The target is a PRRC2C-like protein from Labrus mixtus, possibly a single domain of it: MLFGGFYYIYRNNQSEIVSCLVSEKTKRRVEKEALLKKDSEKKQAELDVWTPVLSSLKEVKSGLEKQKLEIKSQLETIKKEREKNKEKVKEMEKKISDSRRENATDRAEGYVREKESLLDALGKLEKRNEELDEQKLNTEGLLLKLERVINKMIETLKIKENEMMLIDLQLGQGESEDDIVHLHRE

The starting design is a 68-residue minibinder: QSNIEKLKDAKKFYEKAIEKYKKAKPDSEEEREHNRKSIKRYSDYVDTLEEVIEELEKQEKKAKKKSQ

Backbone model:
């Protein structure tokens, strides 16, 4: 009777000690998993803020690239206009020379005025070309700065994605005995 | 939405991210160092975006004045 009561009490105390140790291990596991989930949610919230910003910056880059192409197109148009006006100046010089040889002084003076008008138009075209070249260089500088920001953002986002993948692997490993790893394969 | 408005929106997103890190109370020296580096990086982005915005606004004012 004494020994039977002692074994019963002894067995119950051993069961309670094992139950307490399992419960404490379970509590520590749950606490660790809660911290990992909190960290993952924080990182996901950062990614959700950054993704639309990156998309907007890429759209601005595309708009600046279009602006650069438009400037290049205007420079080509100005180049053609300058060439056309230079040929007209040569025609006026010949007409002036021919009119003077024929003693048609009033006609020669008319061609001199046309030549002066063409040279004035050429000067304006040259000034516009210089302005567009400056605008093109400025646009190229802005594109380089914007590309630098975009590229650094892409690298930062890749790093954050990799950190989240590591957290998901840690959560899957912590639950692998209960087939929790299979939940992350989808 | 104009390019200037898109850039201003991007700048606002970075400014909000900076304020979030400044108000955070990190639990470790490692997290404090991460937050400090993030603030520096995002501040550099804000500065670069502001430079692009200012130049585009200058171009817009110059074009409007010439058309008048």
């Amino acid at each position: 009777m004494l020994f039977g009561g002692f074994y019963y009490i002894y067995r119950n105390n051993q069961s309670e000690i094992v139950s307490c140790l399992v419960s404490e291990k379970t509590k520590r596991r749950v606490e660790k998993e809660a911290l990992l989930k909190k960290d993952s949610e924080k990182k996901q919230a950062e990614l959700d803020v950054w993704t639309p910003v990156l998309s907007s910056l890429k759209e601005v880059k595309s708009g600046l690239e279009k602006q650069k192409l438009e400037i290049k197109s205007q420079l080509e148009t100005i180049k053609k206009e300058r060439e056309k006006n230079k040929e007209k100046v040569k025609e006026m010089e010949k007409k002036i020379s021919d009119s003077r040889r024929e003693n048609a002084t009033d006609r020669a003076e008319g061609y001199v005025r046309e030549k002066e008008s063409l040279l004035d138009a050429l000067g304006k075209l040259e000034k516009r070309n210089e302005e567009l070249d400056e605008q093109k260089l400025n646009t190229e500088g802005l594109l380089l700065k914007l590309e630098r920001v975009i590229n650094k953002m892409i690298e930062t986002l890749k790093i954050k994605e990799n950190e989240m993948m590591l957290i998901d692997l840690q959560l899957g490993q912590g639950e692998s005995e209960d087939d929790i790893v299979h939940l992350h394969r989808e | 939405q104009s390019n200037i408005e898109k850039l201003k929106d991007a700048k606002k997103f970075y400014e909000k991210a900076i304020e979030k890190y400044k108000k955070a109370k990190p639990d470790s020296e490692e997290e404090r160092e991460h937050n400090r580096k993030s603030i520096k990086r995002y501040s550099d982005y804000v500065d670069t975006l502001e430079e692009v915005i200012e130049e585009l606004e200058k171009q817009e004012k110059k074009a409007k004045k010439k058309s008048q």

The site is a helical surface with a hydrophobic core. The target's Trp50, Val53, Leu57, Val60 and Leu64 form one side, and its Leu142, Leu146, Val149 and Met153 form the other. Polar and charged residues, including Glu59, Asn138, Lys145 and Lys152, line the edges. The binder lays two helices against this surface, the first mainly along Trp50 to Val60 and the second mainly along Asn138 to Lys152.

None of these binders has been made or tested, so every structure and binding effect is a prediction. Each step makes one mutation in the parent, meaning the best design so far.

## Step 1: Glu31→Asp

Would Glu31→Asp tighten or loosen the grip on the target? Neither, the prediction suggests.

In the parent, Glu31 on the binder's second helix forms a salt bridge with the target's Lys42. Aspartate keeps the charge but is one carbon shorter, and it makes no lasting contact. The bridge seems to be worth little, as is common for ion pairs exposed to water. The parent stays.

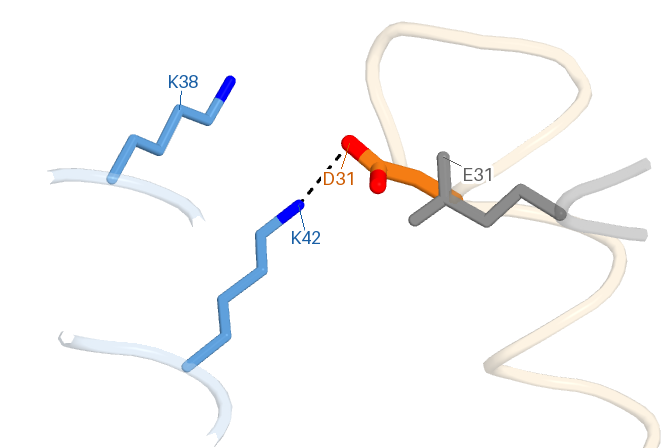
Glu31→Asp near the target's Lys38 and Lys42, with the old side chain in gray, the new one in orange and target residues in blue. These views use one predicted model apiece and draw its polar contacts as dashes; the text goes by what most predictions agree on, which may be fewer bonds.

## Step 2: Ala10→Phe

Does the Ala10→Phe variant bind less or more avidly than the parent? Less avidly, by prediction.

Ala10, on the binder's first helix, just grazes the target's Val53 and Leu57. A larger hydrophobic group could in principle add contact, but with phenylalanine the complex can no longer be modelled reliably. The helices probably sit too close here to admit a ring, and alanine is kept.

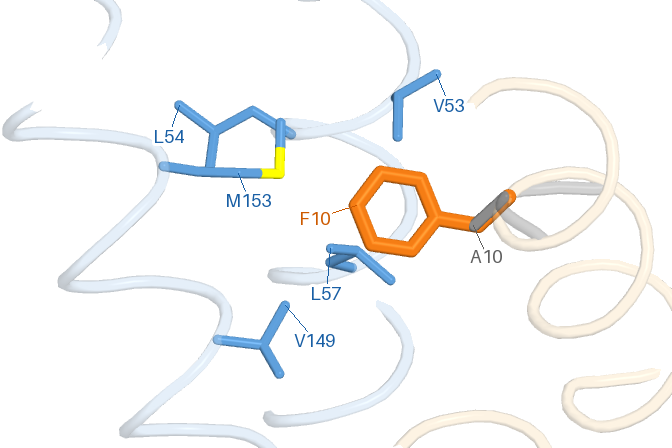
Ala10→Phe, laid onto the parent's pose, with the target's Val53, Leu54, Leu57, Val149 and Met153.

## Step 3: Tyr42→Asn

Any binding penalty from Tyr42→Asn? None; the prediction is a bonus.

Tyr42, on the binder's second helix, rests against the target's Trp50, while the small, polar asparagine has no regular partner. A distant salt bridge, from the binder's Lys66 to the target's Glu131, also disappears. These losses don't explain the gain, though removing the ring may ease crowding around Trp50. This variant becomes the parent.

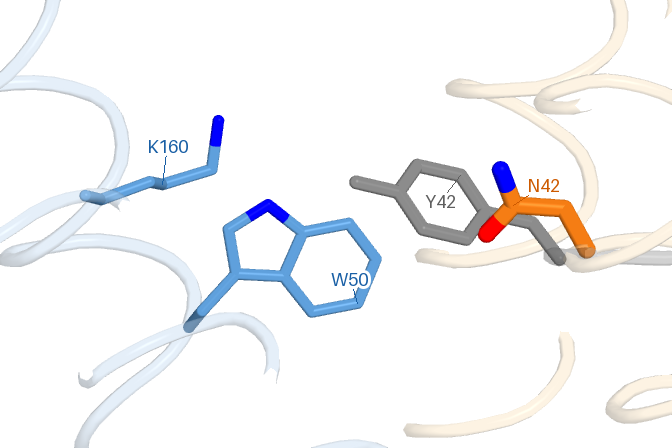
Tyr42→Asn with the target's Trp50 and Lys160.

## Step 4: Leu7→Arg

Would Leu7→Arg tighten or loosen the grip? It is predicted to loosen it greatly.

Leu7, on the binder's first helix, lies against the target's Val60 in the hydrophobic part of the site. With arginine, the binder has no dependable modelled position. The likely trouble is a long, charged side chain among nonpolar neighbours, which cannot replace the water it gives up. Leucine stays.

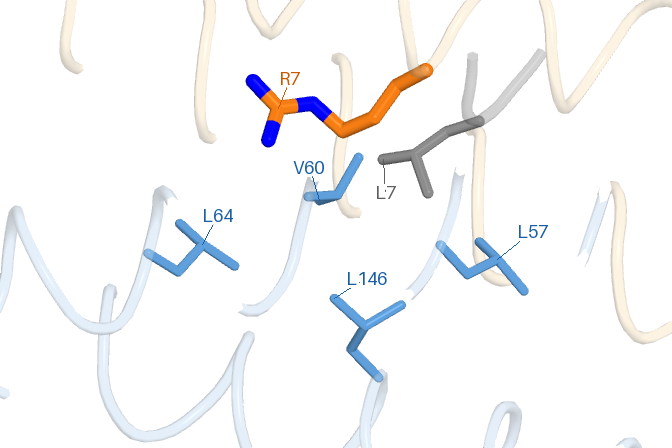
Leu7→Arg with the target's Leu57, Val60, Leu64 and Leu146.

## Step 5: Leu49→Tyr

Is the Leu49→Tyr variant expected to bind less or more avidly? Far less avidly.

Leu49, on the binder's second helix, lightly touches the target's Leu57 and Leu146, one from each side of the site. Tyrosine leaves the arrangement of the complex uncertain. Its rigid ring and polar hydroxyl may both be awkward in a space between leucines. Light contact evidently need not mean spare room, and the parent is unchanged.

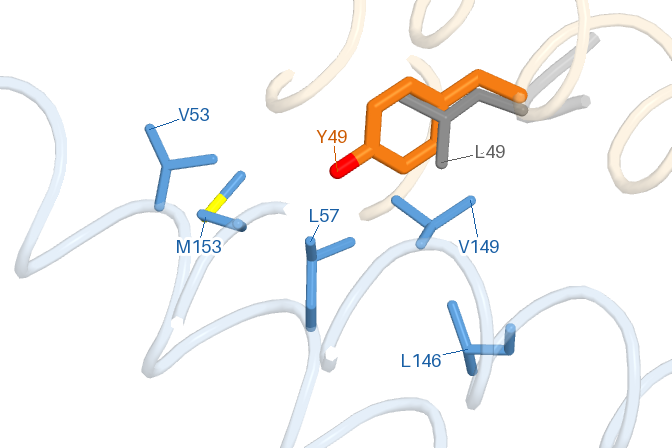
Leu49→Tyr with the target's Val53, Leu57, Leu146, Val149 and Met153.

## Step 6: Leu56→Ala

Does Leu56→Ala carry a binding penalty? Yes, a predicted one.

Farther along the binder's second helix, Leu56 brushes the target's Leu64 and Leu142. Trimming it to a methyl group leaves no convincing model of the complex. The leucine plausibly covers this end of the hydrophobic patch, which alanine is too short to reach. The mutation is dropped.

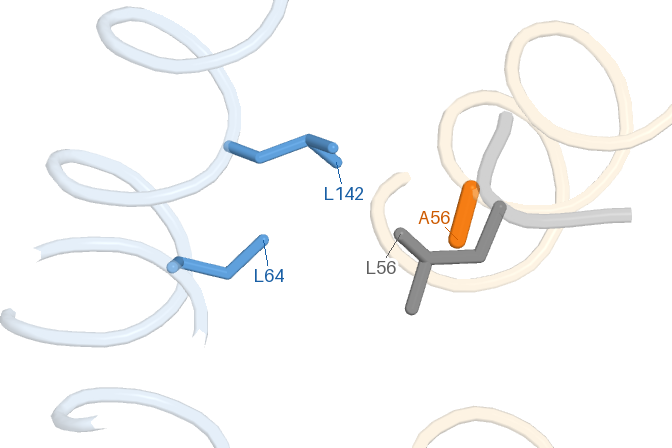
Leu56→Ala with the target's Leu64 and Leu142.

## Step 7: Glu55→Gln

Would Glu55→Gln tighten or loosen the hold on the target? Loosen it, according to the prediction.

Glu55, on the binder's second helix, hydrogen-bonds to the target's Asn138 and leans on both Asn138 and Leu142. Glutamine keeps only the Leu142 contact, and the binder's Ala10 also loses its packing against the target's Leu57. The two side chains are nearly the same size, so the difference probably lies in the carboxylate, a stronger hydrogen-bond acceptor than the amide. Glutamate is retained.

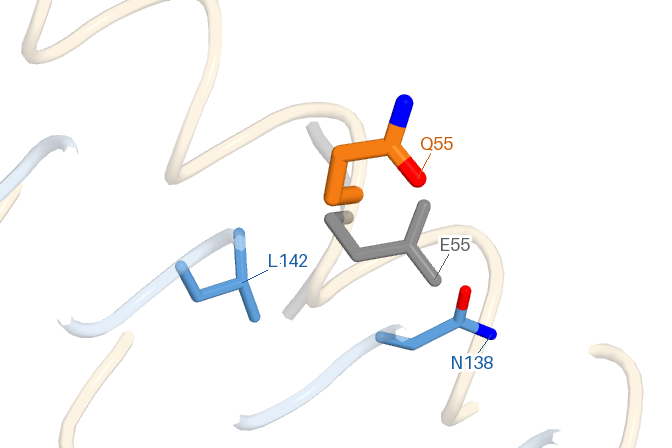
Glu55→Gln with the target's Asn138 and Leu142.

## Step 8: Lys66→Arg

Does the Lys66→Arg variant bind less or more avidly? About equally, in the prediction.

Lys66, near the end of the binder's second helix, sits close to the target's Arg128, another positive charge. Arginine is just as positive but settles against no target residue. Losing the close approach brings no clear benefit, which suggests that this end of the binder contributes little. The parent stays.

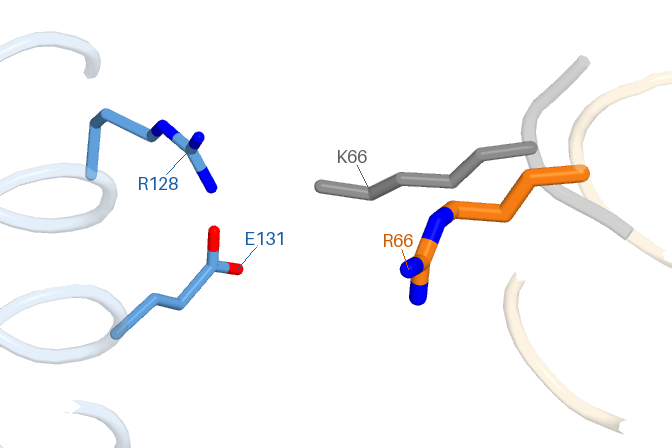
Lys66→Arg with the target's Arg128 and Glu131.

## Step 9: Leu49→Trp

Any penalty from Leu49→Trp? Yes, a large one is predicted.

The binder's light contacts with the target's Leu57 and Leu146 give way to a complex that cannot be placed with confidence. Tryptophan is largely hydrophobic, so that property alone seems insufficient here. As with tyrosine, a broad, flat ring probably cannot fit where the branched leucine does. Leu49 remains.

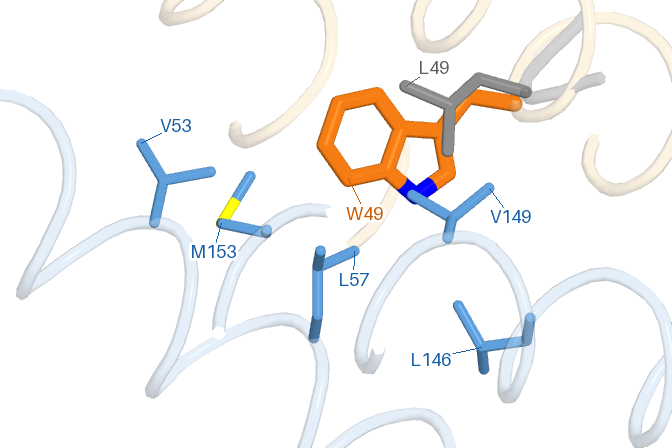
Leu49→Trp with the target's Val53, Leu57, Leu146, Val149 and Met153.

## Step 10: Leu49→Lys

Would Leu49→Lys tighten or loosen the grip? The computed grip is much looser.

Lysine is slimmer and more flexible than the rings, yet it too yields no trustworthy binding arrangement. It would bring a charge to the spot where the binder meets the target's Leu57 and Leu146. The position appears to need nonpolar chemistry as well as the appropriate shape, and the parent stands.

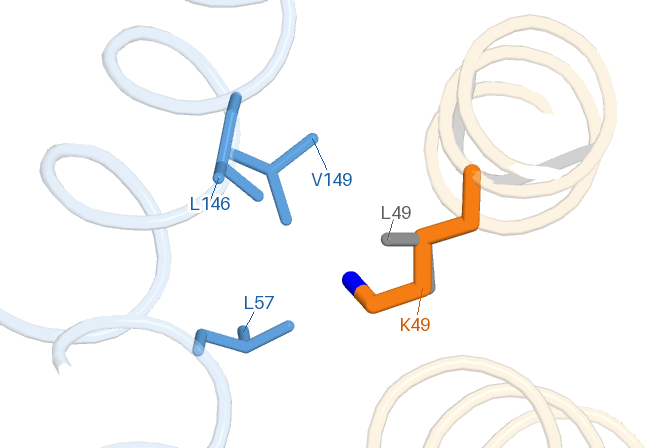
Leu49→Lys, laid onto the parent's pose, with the target's Leu57, Leu146 and Val149.

## Step 11: Glu51→Asn

Is the Glu51→Asn variant less or more avid than the parent? Its predicted binding is about the same.

Glu51, on the binder's second helix, forms a salt bridge with the target's Lys145. The shorter, neutral asparagine only skims that lysine. As with Glu31, a charge pair outside the hydrophobic core appears dispensable. With nothing gained, glutamate stays.

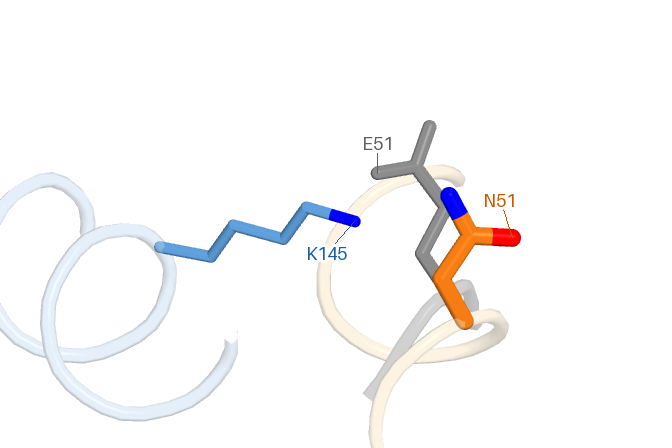
Glu51→Asn with the target's Lys145.

## Step 12: Lys6→Phe

Is there a binding penalty for Lys6→Phe? Yes, and it is predicted to be heavy.

Lys6, on the binder's first helix, does two jobs. Its side chain lies against the target's Ser56 and Val60, and its charged tip pairs with Glu59. Phenylalanine cannot form that salt bridge, and the modelled complex becomes unreliable. The lost charge, the added bulk or both could be responsible; this mutation cannot separate them. Lysine is kept.

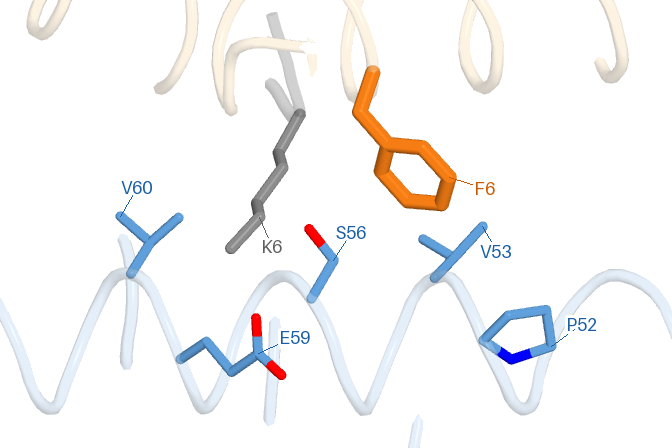
Lys6→Phe with the target's Pro52, Val53, Ser56, Glu59 and Val60.

## Step 13: Leu7→His

Would Leu7→His tighten or loosen the grip? Loosen it sharply, the prediction says.

Histidine replaces the binder leucine that meets the target's Val60, and no clear binding position emerges. It is much shorter than arginine and mostly uncharged at neutral pH, but its ring nitrogens still need hydrogen-bond partners. Polarity in a hydrophobic setting would account for both results. The parent is unchanged.

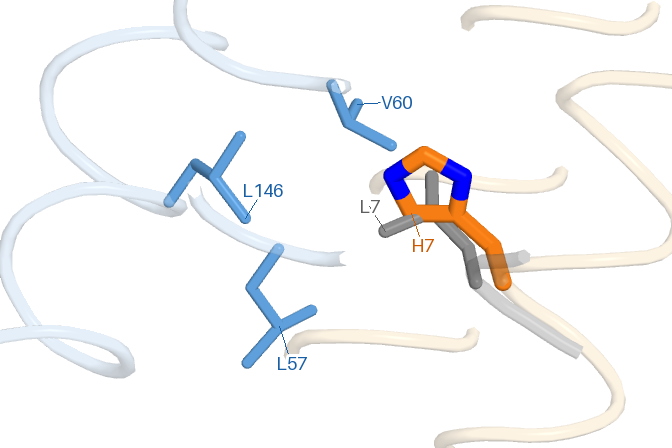
Leu7→His, laid onto the parent's pose, with the target's Leu57, Val60 and Leu146.

## Step 14: Leu7→Phe

Does the Leu7→Phe variant bind less or more avidly? Less avidly in the prediction, though the drop is smaller than with arginine or histidine.

Phenylalanine offers the target's Val60 a nonpolar partner, as leucine does, yet the binder's placement is again doubtful. Keeping the hydrophobic character may soften the loss, while the larger, flatter side chain still fits poorly. Leu7 stays.

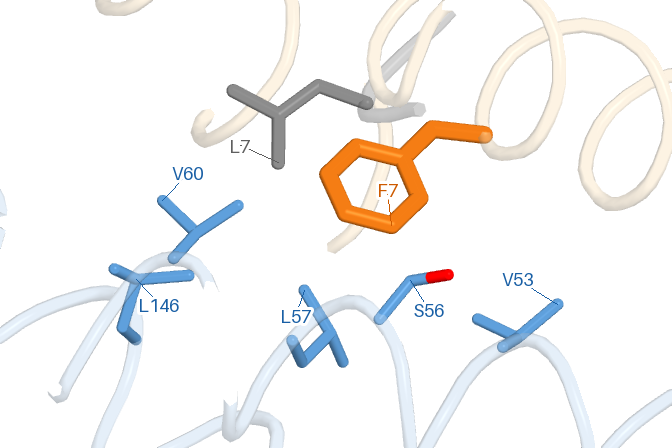
Leu7→Phe with the target's Val53, Ser56, Leu57, Val60 and Leu146.

## Step 15: Leu49→Pro

Any binding penalty from Leu49→Pro? Yes, a predicted penalty, though milder than for the other replacements here.

Proline lacks leucine's reach toward the target's Leu57 and Leu146, and it cannot donate the backbone hydrogen bond that the binder's helix needs. The complex is again poorly defined. Proline may cost less because it adds neither bulk nor charge, but an uncertain structure cannot confirm that. Leucine is retained.

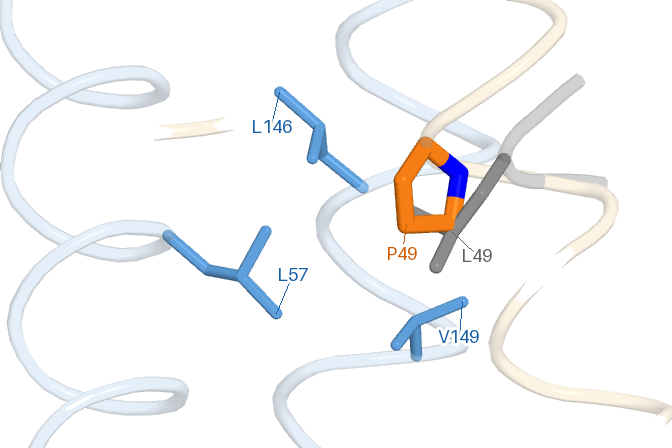
Leu49→Pro with the target's Leu57, Leu146 and Val149.

## Step 16: Phe13→Ala

Would Phe13→Ala tighten or loosen the grip? It is predicted to tighten it greatly.

Phe13, on the binder's first helix, presses against the target's Val49, Trp50 and Val53. Alanine keeps only the contact with Trp50, so the gain is not a matter of touching more residues here. The ring may have propped the helices apart, whereas a methyl group could let them settle together. Alanine also favors helix formation. This variant becomes the parent.

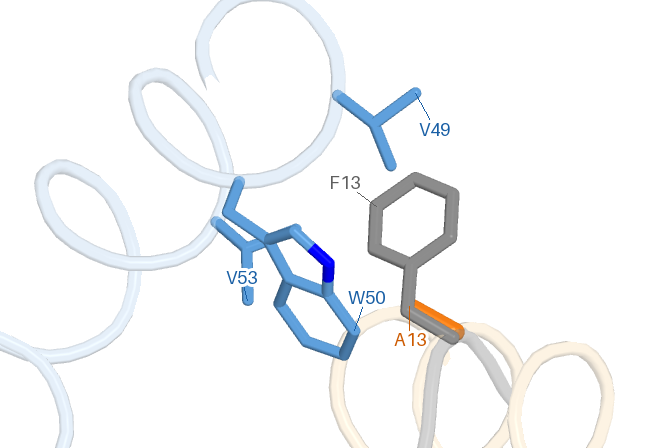
Phe13→Ala with the target's Val49, Trp50 and Val53.

## Step 17: Ser2→Thr

Does the Ser2→Thr variant bind less or more avidly? The two are predicted to be about equal.

Ser2 lies in the loop at the start of the binder, and neither it nor threonine keeps up any contact with the target. An extra methyl group outside the interface would be expected to matter little. The parent stays.

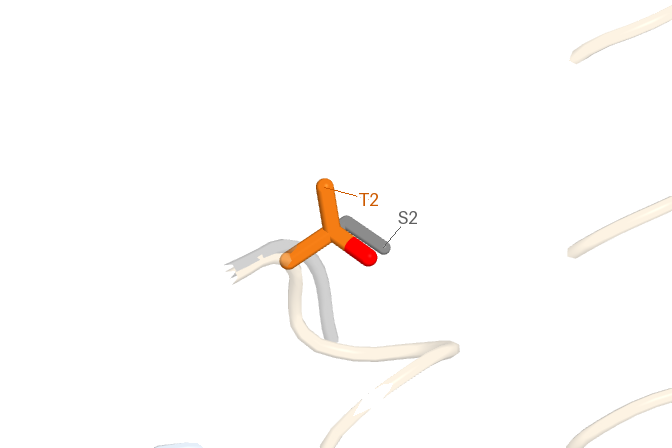
Ser2→Thr, with no target residue close enough to be drawn.

## What this target wants

The best design carries Tyr42→Asn and Phe13→Ala. It is predicted to bind far better than the starting design, with a confidently modelled interface.

Its sequence is: QSNIEKLKDAKKAYEKAIEKYKKAKPDSEEEREHNRKSIKRNSDYVDTLEEVIEELEKQEKKAKKKSQ

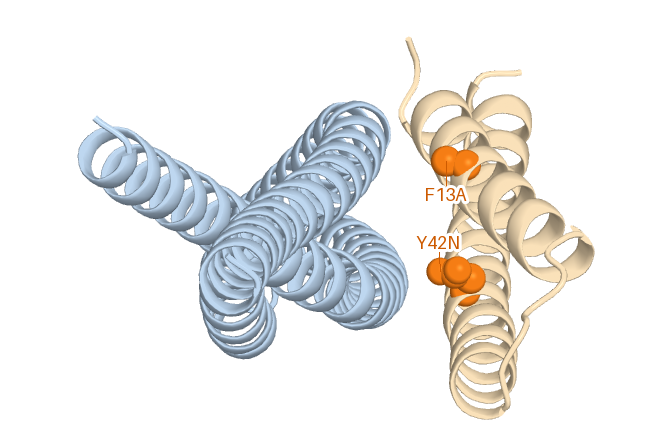
The final complex, with the target in pale blue, the binder in pale orange and the side chains that differ from the start as orange spheres.

The predictions favor a close-fitting, nonpolar core without excess bulk. That means leucine at binder position 7 against the target's Val60, at 49 near Leu57 and Leu146, and at 56 against Leu142. Alanine is preferred to phenylalanine at binder position 10, facing Leu57, and at 13, facing Trp50. Asparagine is preferred to tyrosine at 42, so both gains come from removing a ring beside the target's Trp50.

The binder's Tyr14 and Tyr45 also carry the modelled interface, meeting the target around Val149, while its Thr48 and Val52 pack along Lys145. None of these was varied, so their ideal side chains remain unknown.

At the rim, the predictions favor the binder's Lys6, which reaches the target's Glu59, and its Glu55, which hydrogen-bonds to Asn138. Both combine a polar interaction with packing. The changes tried at binder positions 2, 31, 51 and 66 make little predicted difference, even where a salt bridge is lost.

The changes to avoid, going by the predictions, are rings at binder positions 6, 7, 10 and 49, charged or polar groups at 7 and 49, proline at 49, alanine at 56 and glutamine at 55.